# Side-chain replacements in a minibinder against a GspH/FimT family protein

The target was a GspH/FimT family protein from *Pseudomonas xantholysinigenes*.

Target sequence: MMSALAIGSLLTHVGVTAYARLSDTLQQAAVAQDLAHALRATRNQAALQQQALTFSPLEGDWGKGWRVSRERDGQLLREQRLARPTRIVASSNREVRFSQRGAPIGVGFVGITLDICQRGGPGSQHQVVLSPSGRVSLRSDEGRRCAEG

Starting binder: DDSEELKEFIARQMELQERLFERLRREFMRNFDRRNDDDDDDDDDEGFRENLRRLPRELLEYFKEQVEAIWELLQ

All structures and binding effects described here were predicted by computation, not measured.

## Ile10Val/Phe21Pro/Asp45Met/Val67Met

In the starting binder, the initial parent, Ile10 grazed target Leu11, and Phe21 lay against target Ala18, Tyr19 and Leu22. Binder Asp45 paired with target Arg40 and touched Leu138, while binder Val67 met target Leu11. Of the two designs, the parent was the better predicted binder. The mutant could not be placed reliably. Proline may have disrupted the first helix, and methionine could not keep the salt bridge, but neither effect was isolated.

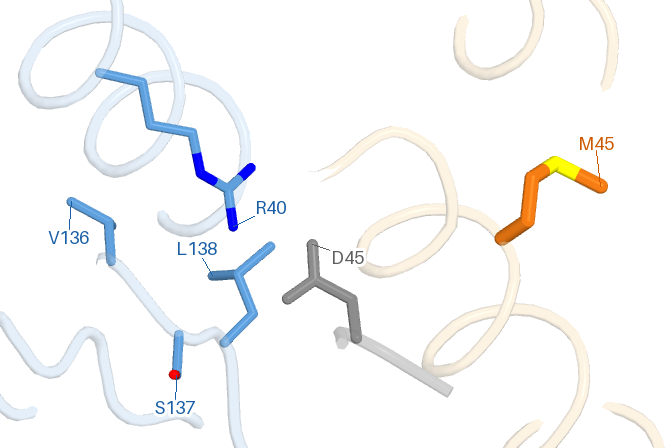
Asp45Met, overlaid on the parent's pose near target Arg40 and Leu138, with the old side chain gray, the new one orange and target residues blue. In every panel, a dashed line is a polar contact in that particular model; the text counts only contacts that most of the models share.

## Asp33Arg

Binder Asp33, in the first helix, made no persistent target contact. In terms of predicted binding, Asp33Arg was a step backward. No dependable pose emerged, and the parent's contacts did not explain this sensitivity to charge reversal.

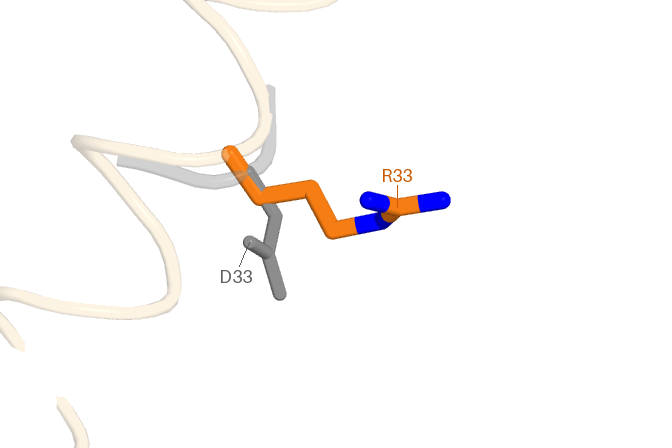
Asp33Arg, with no target residue near enough to draw.

## Leu24Ile

Binder Leu24, in the first helix, rested on target Tyr19, Leu22 and Leu26. With Leu24Ile in place, the modelled binder appeared to match the parent, which was retained. Isoleucine kept only Leu22, but binder Phe32 gained target Leu138, perhaps offsetting the losses.

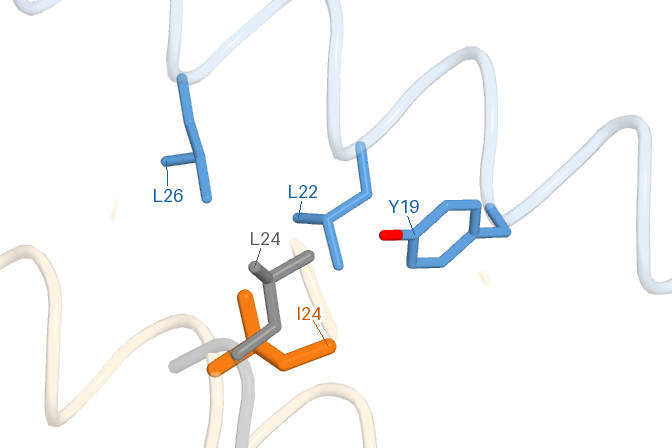
Leu24Ile beside target Tyr19, Leu22 and Leu26.

## Leu52Thr/Gln66Lys

In the binder's second helix, Leu52 contacted target Ala29, and Gln66 contacted target Val14. Next to the parent, the mutant was predicted to bind about equally well, and it was set aside. Both new side chains only brushed the target. A salt bridge from binder Arg54 to target Glu142 may have compensated.

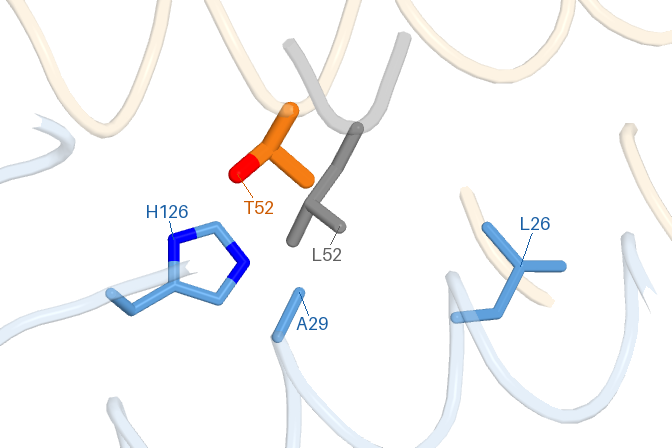
Leu52Thr near target Leu26, Ala29 and His126.

## Phe48Ser

Binder Phe48, in the second helix, nestled among target Ala29, His126, Leu138 and Arg139. Of the two designs, the parent was expected to bind better. The mutant's placement was uncertain, probably because a small, polar serine could not fill the space between the target's helix and strands.

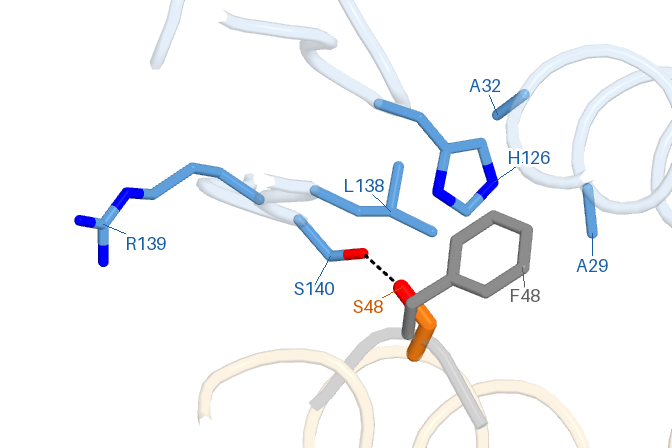
Phe48Ser among target Ala29, His126, Leu138 and Arg139.

## Leu59Thr

Binder Leu59, in the second helix, leaned on target Leu22. For computed binding, Leu59Thr was neither a gain nor a loss, and leucine stayed. Threonine met target Ala18 instead, apparently trading one small nonpolar contact for another.

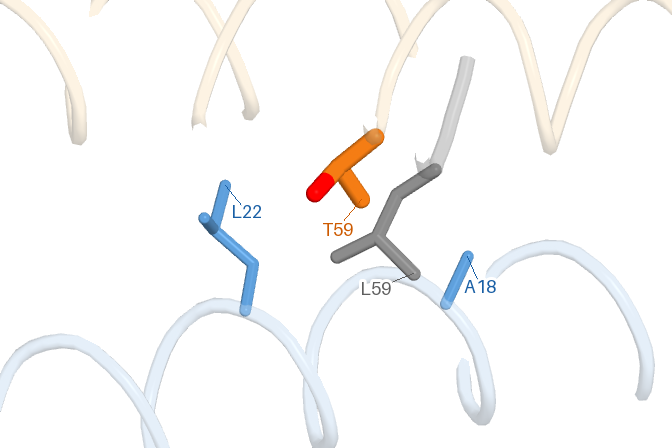
Leu59Thr beside target Ala18 and Leu22.

## Phe28Tyr

Binder Phe28, in the first helix, covered target Leu26 and Ala29. With Phe28Tyr in place, predicted binding roughly matched that of the parent, which was kept. Tyrosine held Leu26 while binder Phe32 took over Ala29, suggesting that the site tolerated a more polar ring.

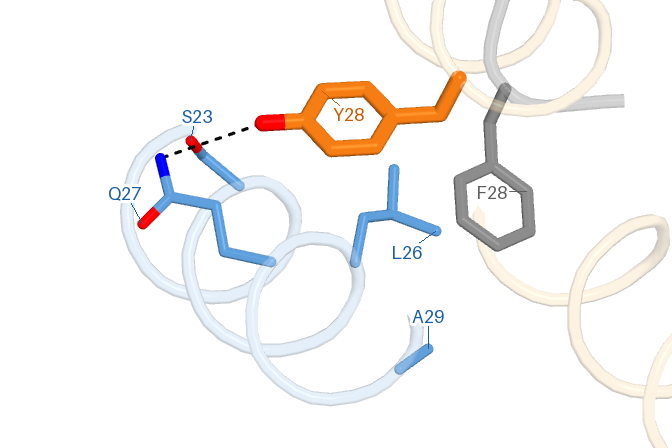
Phe28Tyr near target Leu26 and Ala29.

## Phe9His/Leu24Tyr

In the binder's first helix, Phe9 touched target Gly8 and Leu11, and Leu24 touched target Tyr19, Leu22 and Leu26. Next to the parent, the mutant was predicted to bind worse. Its pose was unresolved. Histidine's polarity or tyrosine's bulk may have suited these nonpolar surfaces poorly.

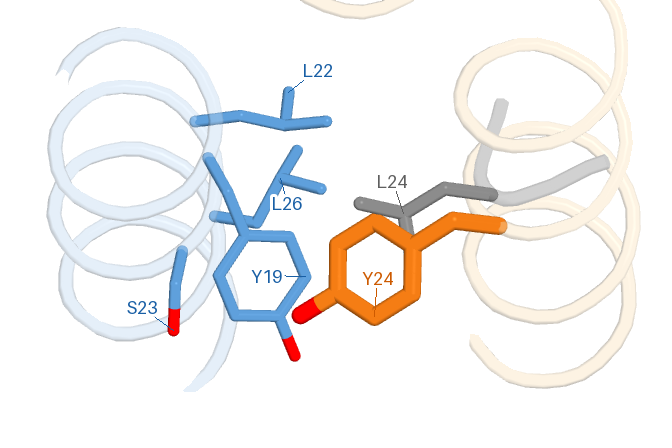
Leu24Tyr beside target Tyr19, Leu22 and Leu26.

## Ile10Ser/Arg35Gln/Gln66Val/Leu74Met

Binder Ile10 grazed target Leu11, while binder Arg35 hydrogen-bonded to target Gln33 and paired with Asp34. Binder Gln66 and Leu74 met target Val14 and Ile7, respectively. Of the two designs, the parent had the stronger predicted binding. The mutant had no trustworthy pose. Losing hydrophobic bulk at position 10 or charge at position 35 could have contributed, but the replacements were not separated.

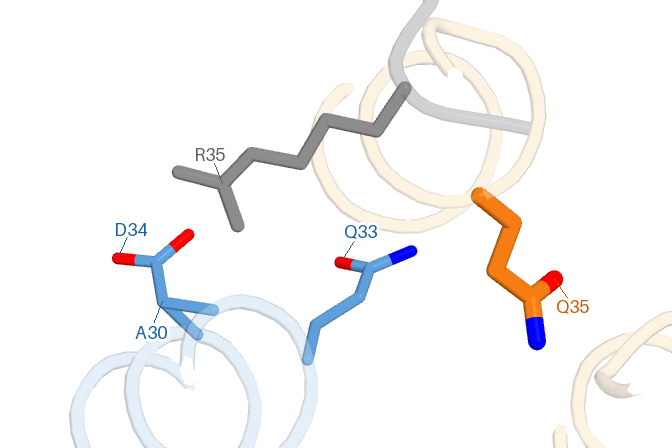
Arg35Gln, overlaid on the parent's pose near target Ala30, Gln33 and Asp34.

## Phe21Met/Phe28His/Leu55Arg/Phe63Tyr

In the first helix, binder Phe21 contacted target Ala18, Tyr19 and Leu22, and binder Phe28 contacted target Leu26 and Ala29. In the second, binder Leu55 met target Leu22 and Thr25, and binder Phe63 met target Val14 and Gly15. In terms of predicted binding, this combination was a large improvement, and it became the parent.

Binder Met21 kept target Ala18 and Leu22, His28 kept Leu26, Arg55 kept Thr25, and Tyr63 added Ala18. Binder Gln17 gained a hydrogen bond to the backbone of target Gly15, and binder Asp41 and Arg54 formed salt bridges with target Arg135 and Glu142, respectively. The helices may have seated more favorably, though no single replacement could be credited.

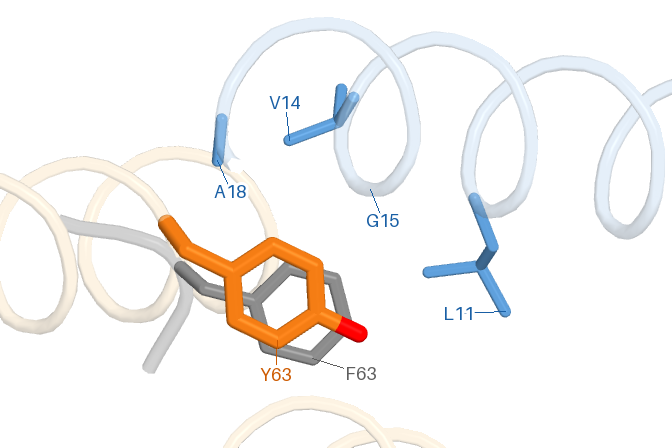
Phe63Tyr beside target Val14, Gly15 and Ala18.

## Leu59Ile

Binder Leu59 now lay against target Arg21 and Leu22. With Leu59Ile in place, the binder was predicted to outbind the parent, and the replacement was carried forward. Isoleucine also reached target Thr25, and binder Met21 gained target Tyr19, although the Asp41 salt bridge lapsed. Since the similarly branched threonine had been neutral in the earlier parent, branching combined with hydrophobic bulk probably mattered.

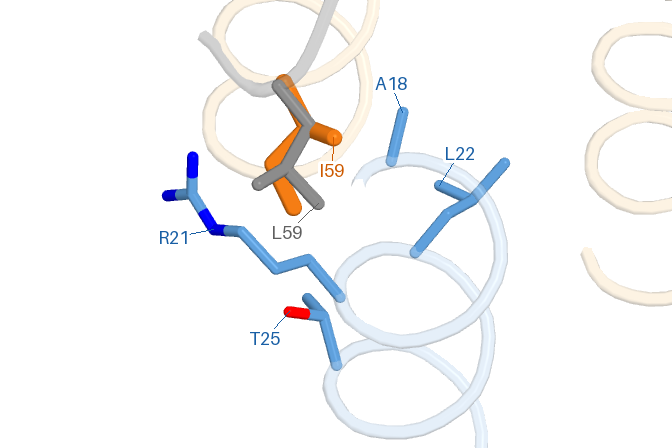
Leu59Ile beside target Arg21, Leu22 and Thr25.

## Phe32Leu

Binder Phe32, late in the first helix, spanned target Leu26, Ala29 and Ala30. Next to the parent, the mutant bound worse in the prediction. Leucine kept the alanines but lost Leu26, suggesting that the ring's reach was useful.

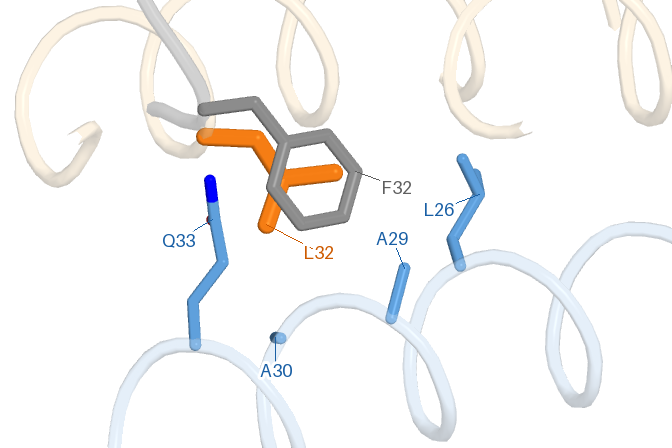
Phe32Leu near target Leu26, Ala29 and Ala30.

## Pro56Gly

Binder Pro56, in the second helix, sat against target Leu26. Of the two designs, the parent was by far the better predicted binder. Glycine only skimmed target Leu22, and binder Ile59 lost target Thr25, although binder Leu52 picked up target Leu26 and Ala29. Removing the ring probably cost both nonpolar contact and backbone rigidity.

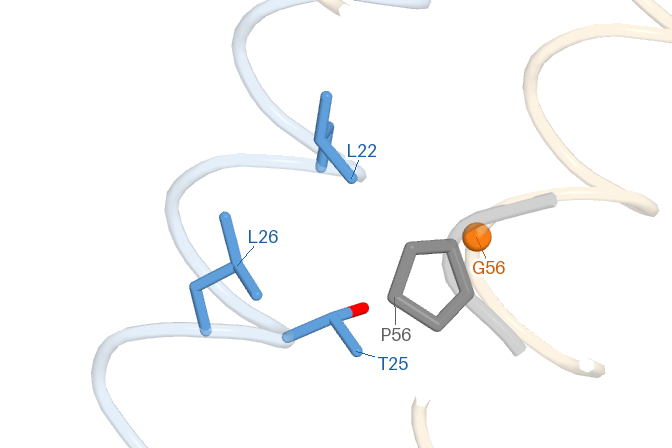
Pro56Gly near target Leu22, Thr25 and Leu26.

## Arg35Asn

Binder Arg35, at the end of the first helix, touched target Gln33 and formed a salt bridge with Asp34. For predicted binding, Arg35Asn was neither a gain nor a loss, and arginine stayed. Asparagine made only glancing contact, but a new salt bridge between binder Asp41 and target Arg40 may have made up the difference.

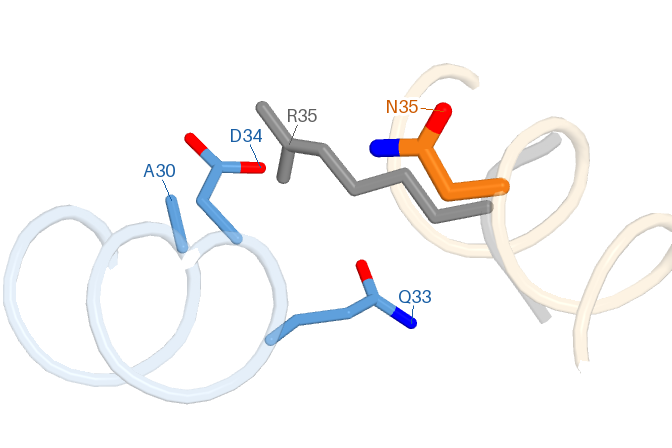
Arg35Asn beside target Gln33 and Asp34.

## Ile10Gln

Binder Ile10, in the first helix, lightly touched target Ile7 and Leu11. With Ile10Gln in place, the binder was predicted to underperform the parent by a wide margin. No reliable complex emerged. Such light contacts hardly explained the loss, so a nonpolar residue here may have supported the binder's own fold.

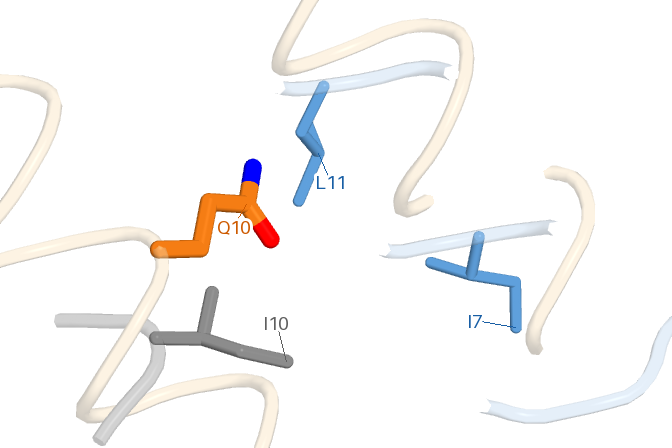
Ile10Gln near target Ile7 and Leu11.

## Arg25Tyr

Binder Arg25, in the first helix, brushed target Leu22 and Leu26. Next to the parent, the mutant was expected to bind worse. Tyrosine made no lasting target contact, and binder Phe48 and Arg55 gained contacts, so the interface offered no clear explanation.

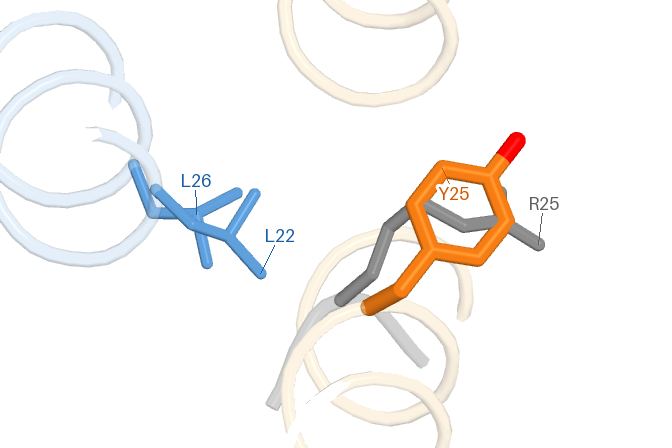
Arg25Tyr near target Leu22 and Leu26.

## Ile10Val/Lys64Arg

Binder Ile10 grazed target Ile7 and Leu11, whereas Lys64, in the second helix, had no consistent target partner. Of the two designs, the mutant was the better predicted binder, and both replacements were kept. Val10 still only grazed the target and Arg64 remained unengaged, while binder Asp41 gained a salt bridge to target Arg40. The benefit was presumably indirect and could not be assigned to either conservative replacement.

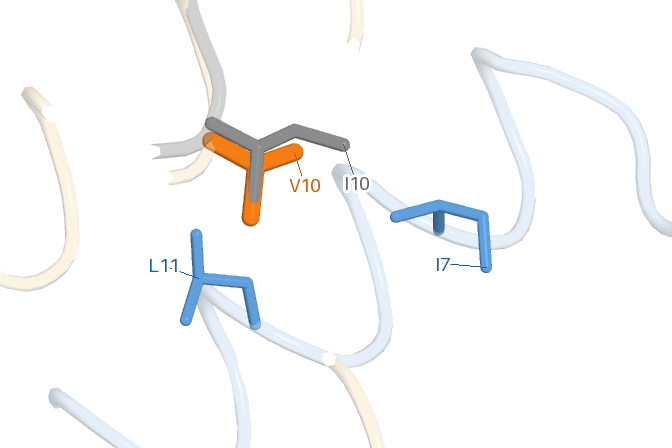
Ile10Val near target Ile7 and Leu11.

## The resulting design and the target's preferences

The best design carried Ile10Val/Phe21Met/Phe28His/Leu55Arg/Leu59Ile/Phe63Tyr/Lys64Arg. It was predicted to bind far better than the starting binder, with a confidently modelled interface.

Final binder: DDSEELKEFVARQMELQERLMERLRREHMRNFDRRNDDDDDDDDDEGFRENLRRRPREILEYYREQVEAIWELLQ

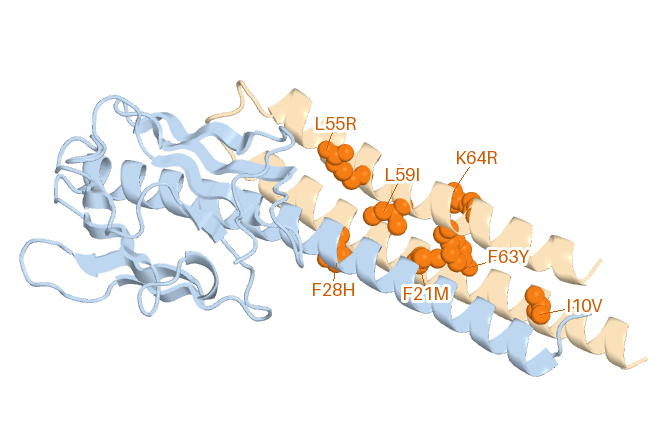
The final complex, with the target pale blue, the binder pale orange and side chains that differ from the start as orange spheres.

The predictions favored nonpolar coverage of the target's helical surface from Ile7 to Ala30. On the binder, the clearest preferences were for a large aromatic residue at 32, rigid proline at 56 and hydrophobic, branched isoleucine at 59. Binder Phe48 extended this coverage to target His126 and Leu138, and binder Leu24 filled the patch around target Tyr19, Leu22 and Leu26. Binder Met21, His28, Arg55 and Tyr63 were favored as a set.

Complementary charges completed the modelled interface. The binder's acidic loop, Asp39 to Asp44, faced target Arg40, Arg43 and Arg135, and binder Arg55 paired with target Glu142. The salt bridge from binder Arg35 appeared dispensable.

The predictions argued against smaller side chains at binder positions 32, 48 and 56, and against polar ones at position 10, where isoleucine or valine served. They also disfavored tyrosine at 25 and arginine at 33, although the original residues there had little or no contact with the target.